Biochemist: The target is a Streptomyces HPF/RaiA family ribosome-associated protein: MTSDKAQATPTVRLRSDGPVDKDTLDYARAKVDAVVSRPGLPAVTGEVRIVRAARHAEHPWLATADLRVGGHQVVVLAEEATGREVVDKLQDRLRRQTDKAAHAWDDGHRAAAPPWRGGRQSA

The starting binder is a nanobody: EVQLLESGGGEVQPGGSLRLSCAASGFTSGYLIRSWYRQAPGKQREWVSTIDFNGETDYAESVKGRFTISRDNAKNTLYLQMSSLRAEDTAVYYCARRVFAFIGGRLEPTEKVWGQGTLVTVKP

A model of the two together, with the target as the first chain:
Amino acid sequence: MTSDKAQATPTVRLRSDGPVDKDTLDYARAKVDAVVSRPGLPAVTGEVRIVRAARHAEHPWLATADLRVGGHQVVVLAEEATGREVVDKLQDRLRRQTDKAAHAWDDGHRAAAPPWRGGRQSA
Amino acid sequence: EVQLLESGGGEVQPGGSLRLSCAASGFTSGYLIRSWYRQAPGKQREWVSTIDFNGETDYAESVKGRFTISRDNAKNTLYLQMSSLRAEDTAVYYCARRVFAFIGGRLEPTEKVWGQGTLVTVKP
Repeated sequence: MTSDKAQATPTVRLRSDGPVDKDTLDYARAKVDAVVSRPGLPAVTGEVRIVRAARHAEHPWLATADLRVGGHQVVVLAEEATGREVVDKLQDRLRRQTDKAAHAWDDGHRAAAPPWRGGRQSA
Repeated sequence: EVQLLESGGGEVQPGGSLRLSCAASGFTSGYLIRSWYRQAPGKQREWVSTIDFNGETDYAESVKGRFTISRDNAKNTLYLQMSSLRAEDTAVYYCARRVFAFIGGRLEPTEKVWGQGTLVTVKP
């Protein structure tokens, strides 16, 4: 399964919109990496965005993730009152959705059993 | 353009139950976050519960175990089942939704849309 070398540290871009402080971005980087770098996941790529509305919002903090986990699209959304809350919610939801995607990926690979294709019939 | 209309409010005794509904007019393509909020007289509007497009739910601590959010996507309707009601649950309840859609290849939020509210009164 050399194609699974992508189990190493994957690339997930982190972006922001609006007045998002550095501490919140650093927190988000750490929390996202803790999820997407877990051993056993297929390659994870994509983008996470942390958005803070400049004014007049009851829940001014939004987060989105649009990721690919072994070919499966994972979309996660969060809307909270504070930057910490939105990042915590994002991480919690990312963990669940990437676990679901990884499970689906494993089932597909088990069904594809490549060593069986030509093993006995290697003629 | 989506409009939200709440219903199911009324008067109830302590310990009673009510089910609120929020019907949405119009169809929206995209990823939804749907929520219930409430506003007691003289207080700020407060968040009650949320369900996202994946079916993930979350609840304010004051209502956990007593309220259940759910949805019927075919009917474009959001629900709040309220049980074990208390006097402090008296408020106008609002539903709200926010849509995230791909615009220019990026997942972008729209402005939150609010319903008109439905009054729930729990008698002392």

How does it sit?

Structural biologist: Every structure and outcome here is computed, with no experimental confirmation. Numbering each chain sequentially, binder Tyr31, Ile33, Phe53 and Phe100 cover the target's strand residues Val75 and Leu77. Acidic side chains in the binder's CDR2 loop meet Lys89, Arg93 and Arg96 on a target helix, while CDR3 reaches across the strands. Each round makes swaps in the parent, the best binder so far.

Biochemist: Rate phenylalanine 53 to leucine with glutamate 56 to histidine.

Structural biologist: Very harmful to predicted binding. In the parent, Phe53 rests on target Val75 and Leu77, and Glu56 pairs with target Arg96. Less hydrophobic surface and a missing charge could both matter, but the variant has no reliable pose.

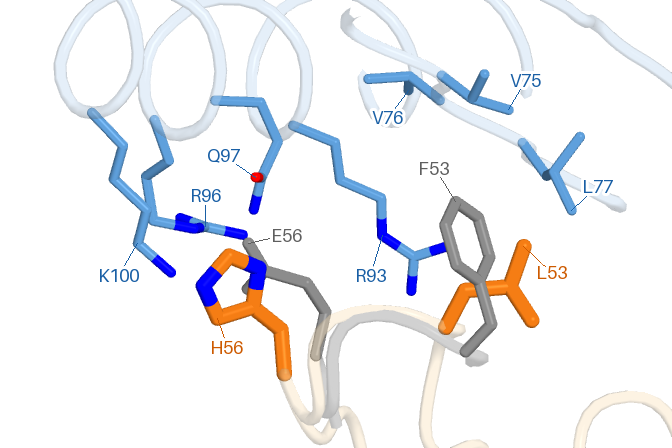
Phenylalanine 53 to leucine and glutamate 56 to histidine on the parent's pose, with old side chains gray, new ones orange, and target residues, including Val75, Leu77 and Arg96, blue. The close-ups each come from a single predicted structure, whose polar contacts are dashed; the description keeps to bonds found in a majority of the models.

Biochemist: Is tyrosine 31 to aspartate with glutamate 108 to alanine likely to hurt?

Structural biologist: Yes, it likely hurts badly. The parent's ring against target Val75 and its salt bridge to target Arg49 both go. New contacts are uncertain, though aspartate generally suits a hydrophobic neighbor poorly.

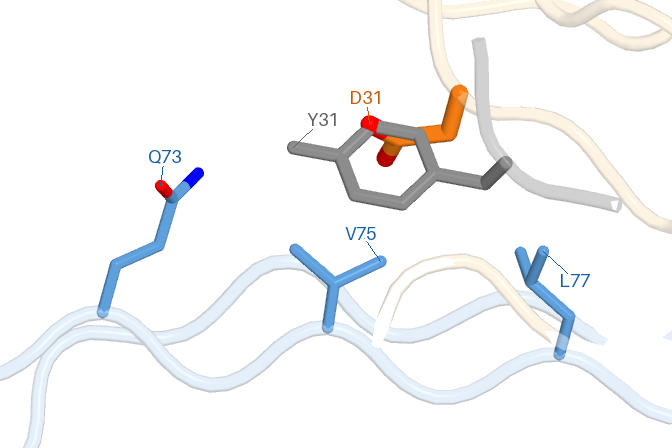
Tyrosine 31 to aspartate, near target Val75 and Leu77.

Biochemist: Predict how glutamate 56 to leucine with lysine 112 to asparagine shifts affinity.

Structural biologist: Sharply downward in the prediction, with no trustworthy pose. Neutral replacements cannot keep the respective salt bridges to target Arg96 and Glu79, which may explain it.

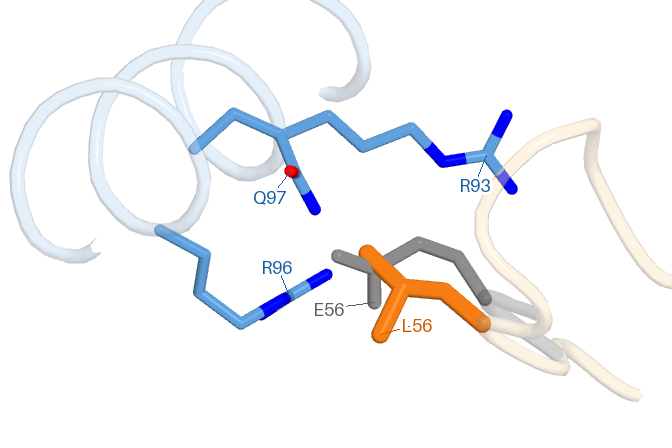
Glutamate 56 to leucine on the parent's pose, near target Arg93 and Arg96.

Biochemist: Is the variant with tyrosine 31 to tryptophan and arginine 106 to valine predicted to bind more strongly?

Structural biologist: No, it is predicted to bind far more weakly, and its placement is unclear. Tryptophan may crowd the spot beside target Val75. Valine forfeits a salt bridge to target Glu47, despite removing a positive charge near target Arg15 and Arg49.

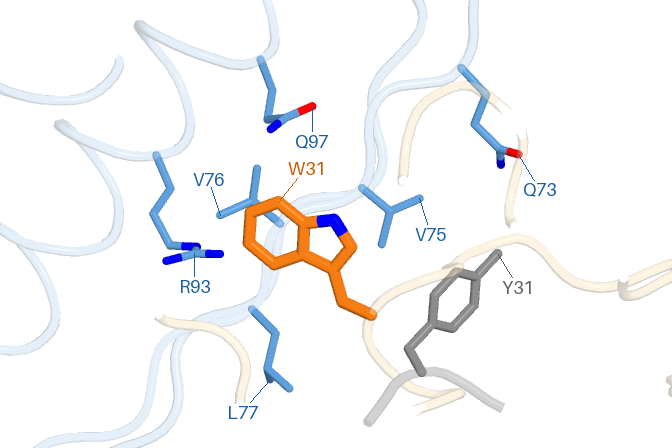
Tyrosine 31 to tryptophan, near target Val75 and Leu77.

Biochemist: Which way does binding move with tyrosine 31 to methionine and phenylalanine 100 to threonine?

Structural biologist: Far downward, as modelled. The parent's rings cover target Val75, Thr64 and Leu77. Flexible methionine and small threonine may cover them less well, though no dependable pose shows this.

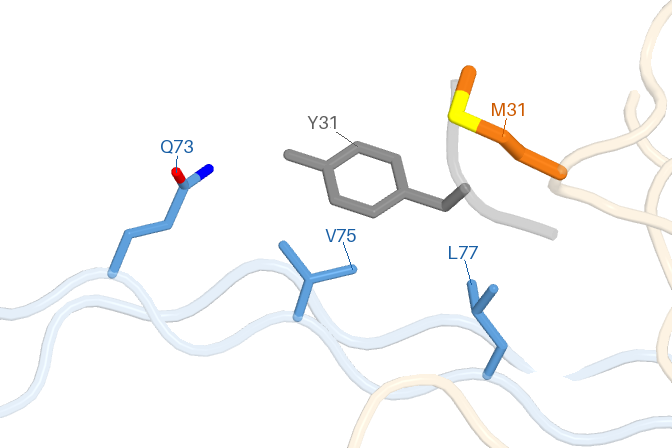
Tyrosine 31 to methionine on the parent's pose, near target Val75.

Biochemist: Rate arginine 98 to asparagine with phenylalanine 100 to tryptophan.

Structural biologist: Very harmful, most likely, and the pose is unresolved. Binder Arg98 lies against target Leu62 and pairs with target Glu79. Asparagine lacks that reach and charge, and tryptophan may fit poorly over target Leu77.

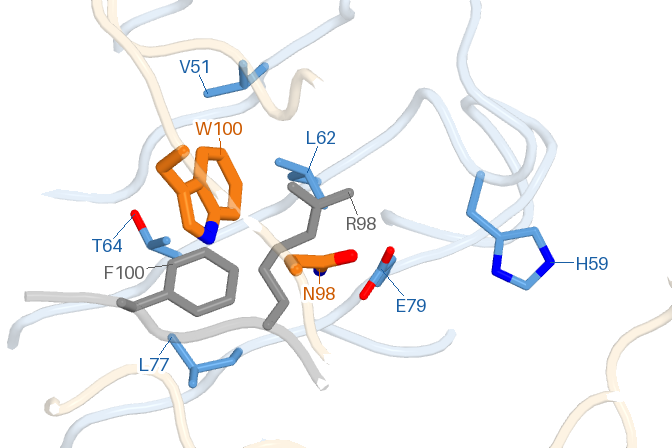
Arginine 98 to asparagine and phenylalanine 100 to tryptophan on the parent's pose, near target Leu62, Leu77 and Glu79.

Biochemist: Would aspartate 52 to leucine with arginine 106 to leucine hurt?

Structural biologist: Yes, a large loss is expected. The parent's side chains form salt bridges to target Arg93 and Glu47, respectively. Leucines probably suit these charged surroundings poorly, but their contacts are unknown.

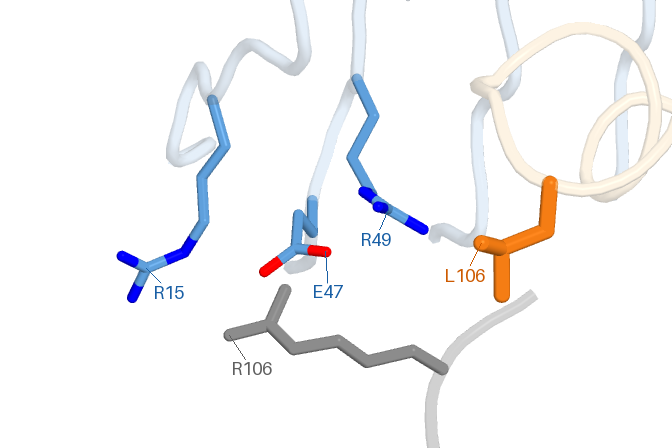
Arginine 106 to leucine on the parent's pose, near target Arg15, Glu47 and Arg49.

Biochemist: Predict the affinity shift for threonine 57 to isoleucine with alanine 101 to glutamine.

Structural biologist: Strongly upward in predicted affinity, so this becomes the parent. Neither old residue contacts the target steadily; now Ile57 only grazes target Arg93, and Gln101 has no steady partner. The binder shifts, adding salt bridges from its Asp58 to target Arg93 and its Arg106 to target Asp17. Arg106 also leaves the like charge of target Arg15, while some CDR3 packing is lost. The benefit may be indirect, and neither swap can be credited alone.

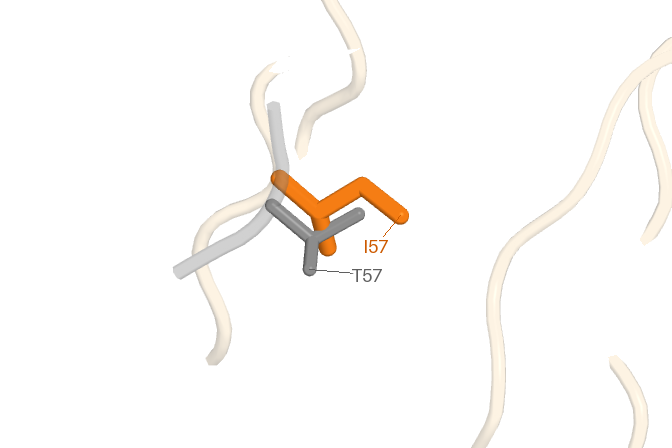
Threonine 57 to isoleucine, with no target residue close enough to draw.

Biochemist: Does phenylalanine 53 to tryptophan with aspartate 58 to tyrosine strengthen predicted binding?

Structural biologist: No, predicted binding is much weaker. Trp53 still covers target Val75 and Leu77, but Tyr58 trades salt bridges with target Lys89 and Arg93 for packing against Arg93 and Arg96. The pose moves, and binder Asp52 and Asn54 lose polar contacts too. Added bulk apparently cannot compensate.

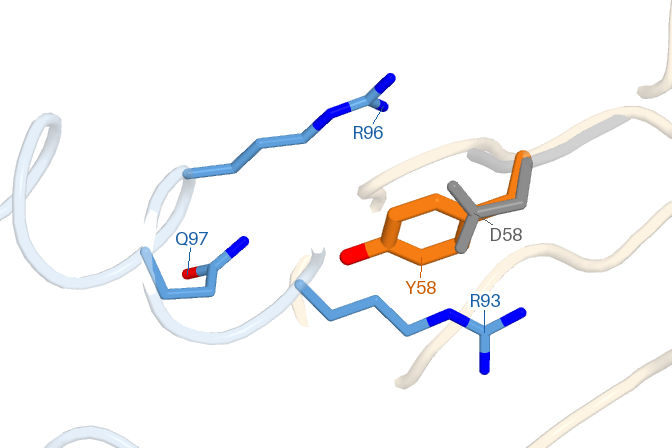
Aspartate 58 to tyrosine, with the parent overlaid on the new pose, near target Arg93 and Arg96.

Biochemist: Where does binding go with glutamate 56 to glutamine and leucine 107 to phenylalanine?

Structural biologist: Steeply downward, by prediction. Gln56 keeps the hydrogen bond to target Gln97 but loses the salt bridge to target Arg96. Phe107 extends leucine's contact with target Thr64 to Asp66, Val75 and Leu77. Either lost charge or an awkward ring could be responsible.

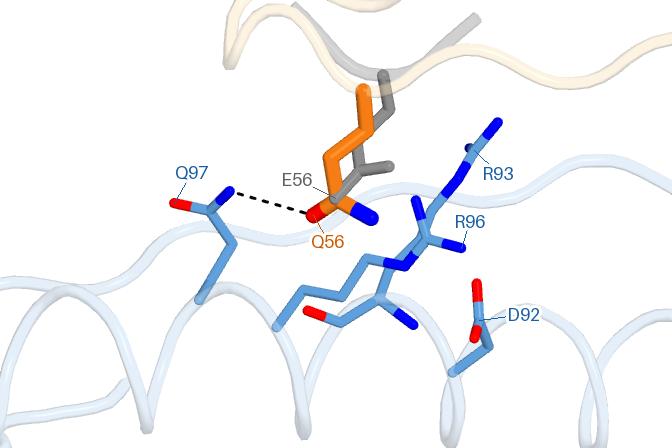
Glutamate 56 to glutamine, near target Arg96 and Gln97.

Biochemist: Rate aspartate 58 to alanine with phenylalanine 100 to glutamate.

Structural biologist: Most likely very harmful, with no settled pose. Alanine cannot pair with target Lys89 and Arg93, and glutamate would put charge where the parent's ring meets hydrophobic target Leu62 and Leu77.

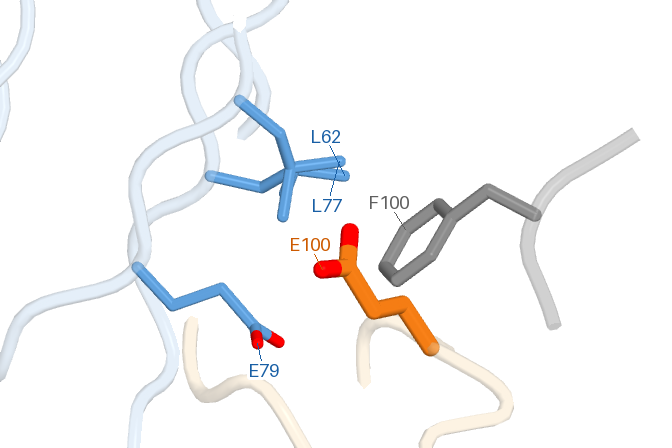
Phenylalanine 100 to glutamate on the parent's pose, near target Leu62, Leu77 and Glu79.

Biochemist: Is asparagine 54 to phenylalanine with glycine 105 to tyrosine likely to hurt?

Structural biologist: Yes, severely, in a prediction that leaves the pose uncertain. Phenylalanine's ring cannot replace Asn54's hydrogen bond to the target's Val75 backbone. Binder Gly105 has no steady contact, but replacing it might constrain CDR3.

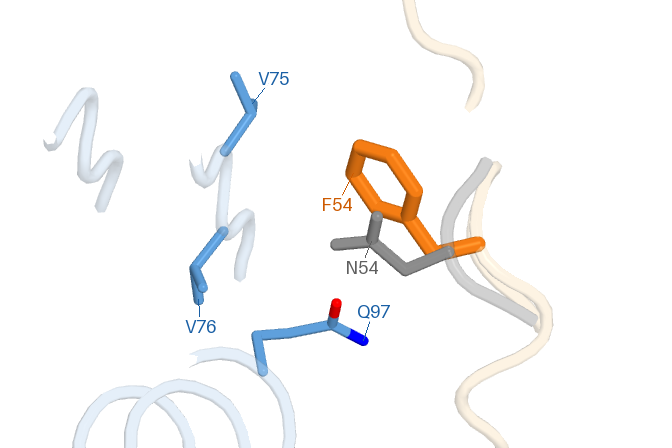
Asparagine 54 to phenylalanine, near target Val75 and Gln97.

Biochemist: Predict how arginine 98 to serine with lysine 112 to glutamate shifts affinity.

Structural biologist: Downward; computed affinity drops greatly. The pose shifts, and Ser98 loses the salt bridge to target Glu79. Binder position 112 has no steady contact in this parent or the variant, though reversing its charge could still matter.

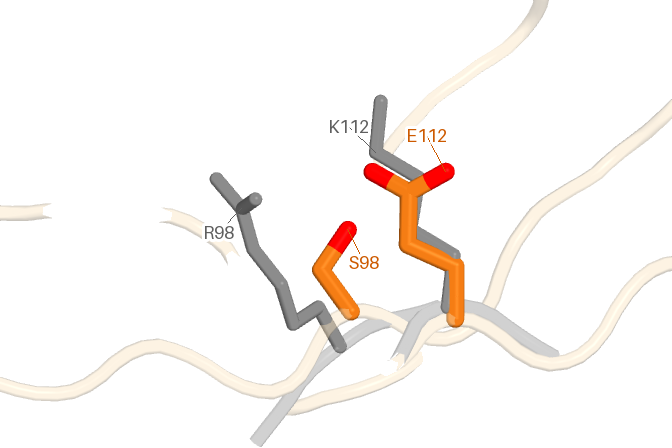
Arginine 98 to serine and lysine 112 to glutamate, with the parent overlaid on the new pose and no target residue close enough to draw.

Biochemist: Should arginine 98 to threonine with phenylalanine 100 to tryptophan give stronger binding?

Structural biologist: No, far weaker binding is predicted, without a credible pose. Again the partner for target Glu79 goes while the ring beside target Leu62 and Leu77 grows, so the effects cannot be separated.

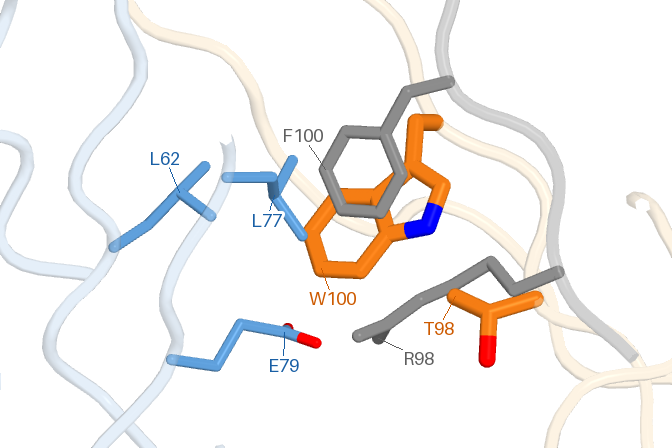
Arginine 98 to threonine and phenylalanine 100 to tryptophan on the parent's pose, near target Leu62, Leu77 and Glu79.

Biochemist: Which way does binding move with arginine 98 to isoleucine and arginine 106 to tyrosine?

Structural biologist: Far downward, as computed. Losing the salt bridges to target Glu79 and Asp17 is a plausible cause, although the variant cannot be placed reliably.

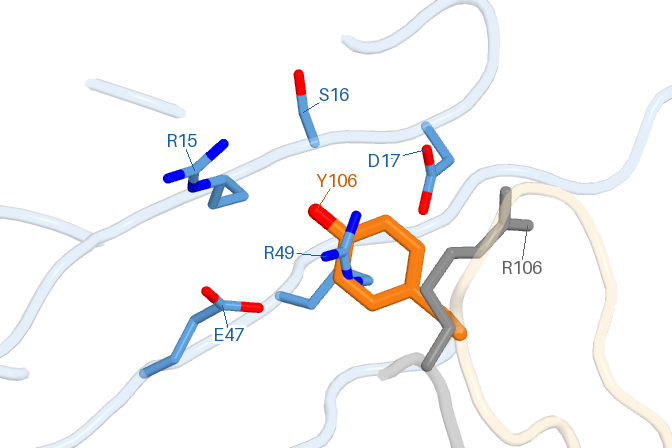
Arginine 106 to tyrosine on the parent's pose, near target Asp17 and Arg49.

Biochemist: Rate isoleucine 33 to valine with phenylalanine 102 to histidine.

Structural biologist: Beneficial, most likely, and both carry forward into the new parent. Val33 keeps the contact with target Leu77. His102 lies against target Asp66 as phenylalanine does, but adds a hydrogen bond, which may suit that acid better. Contacts along the target helix also rearrange, so the credit stays with the pair.

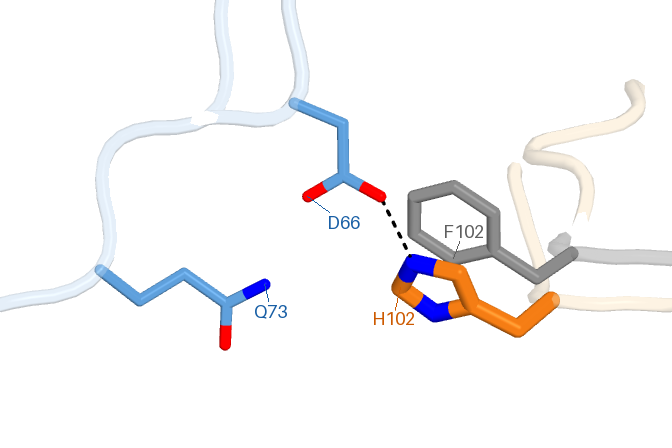
Phenylalanine 102 to histidine, near target Asp66 and Gln73.

Biochemist: Would tyrosine 31 to isoleucine with isoleucine 57 to leucine hurt?

Structural biologist: Yes, it likely hurts. Binder position 31 still meets target Val75, and 57 still brushes target Arg93, so the contacts don't explain the decline.

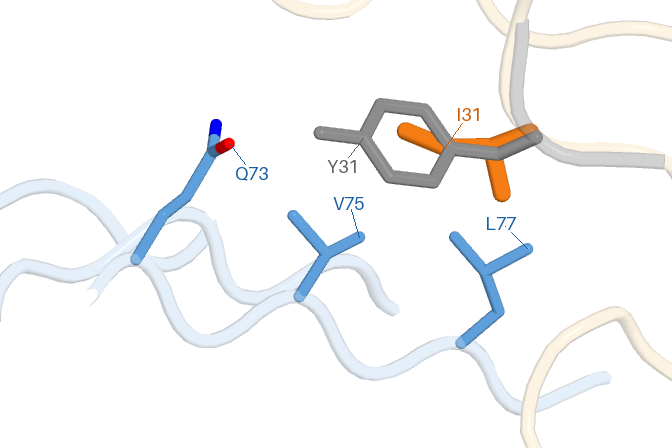
Tyrosine 31 to isoleucine, near target Val75 and Leu77.

Biochemist: Predict the shift for glutamate 56 to tryptophan with histidine 102 to aspartate.

Structural biologist: Downward; expected affinity falls a long way. Trp56 lies against target Arg93 and Arg96 without glutamate's salt bridges. Asp102 hydrogen-bonds to target Gln73 instead of target Asp66, whose negative charge probably repels it.

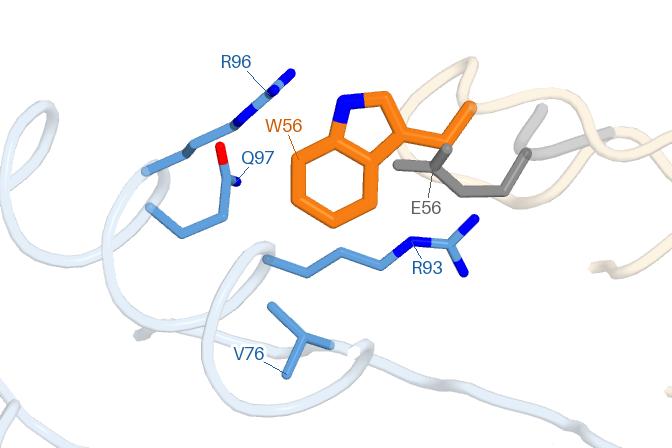
Glutamate 56 to tryptophan, near target Arg93, Arg96 and Gln97.

Biochemist: Which design ranks highest overall?

Structural biologist: The one carrying Val33, Ile57, Gln101 and His102, predicted to bind far better than the start: EVQLLESGGGEVQPGGSLRLSCAASGFTSGYLVRSWYRQAPGKQREWVSTIDFNGEIDYAESVKGRFTISRDNAKNTLYLQMSSLRAEDTAVYYCARRVFQHIGGRLEPTEKVWGQGTLVTVKP

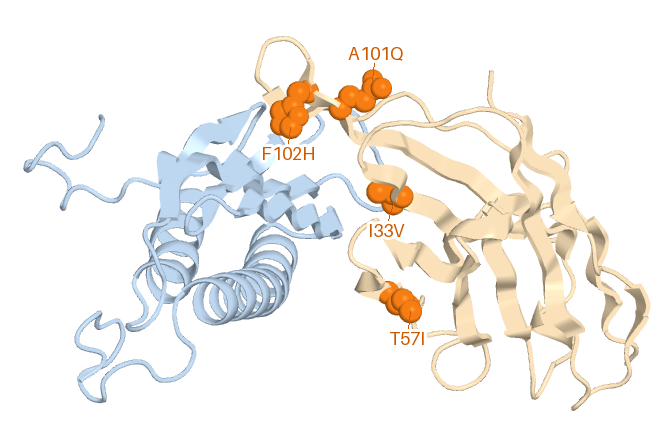
The final complex, with the target pale blue, the binder pale orange and side chains differing from the start as orange spheres.

Biochemist: What does this target want from a binder?

Structural biologist: The predictions favor aromatic Tyr31, Phe53 and Phe100, with compact Val33, over the target's Val75 and Leu77 patch. They favor acidic Glu56 and Asp58 facing the basic target helix, Arg98 opposite target Glu79, and hydrogen bonds from Asn54 to the target's Val75 backbone and from His102 to target Asp66. Binder Ile57 and Gln101 are favored together despite little direct contact.

Because the swaps come in pairs, each individual preference is an inference. The pattern argues against neutralizing salt bridges, placing acids beside the hydrophobic patch or target Asp66, and enlarging side chains merely to add contact.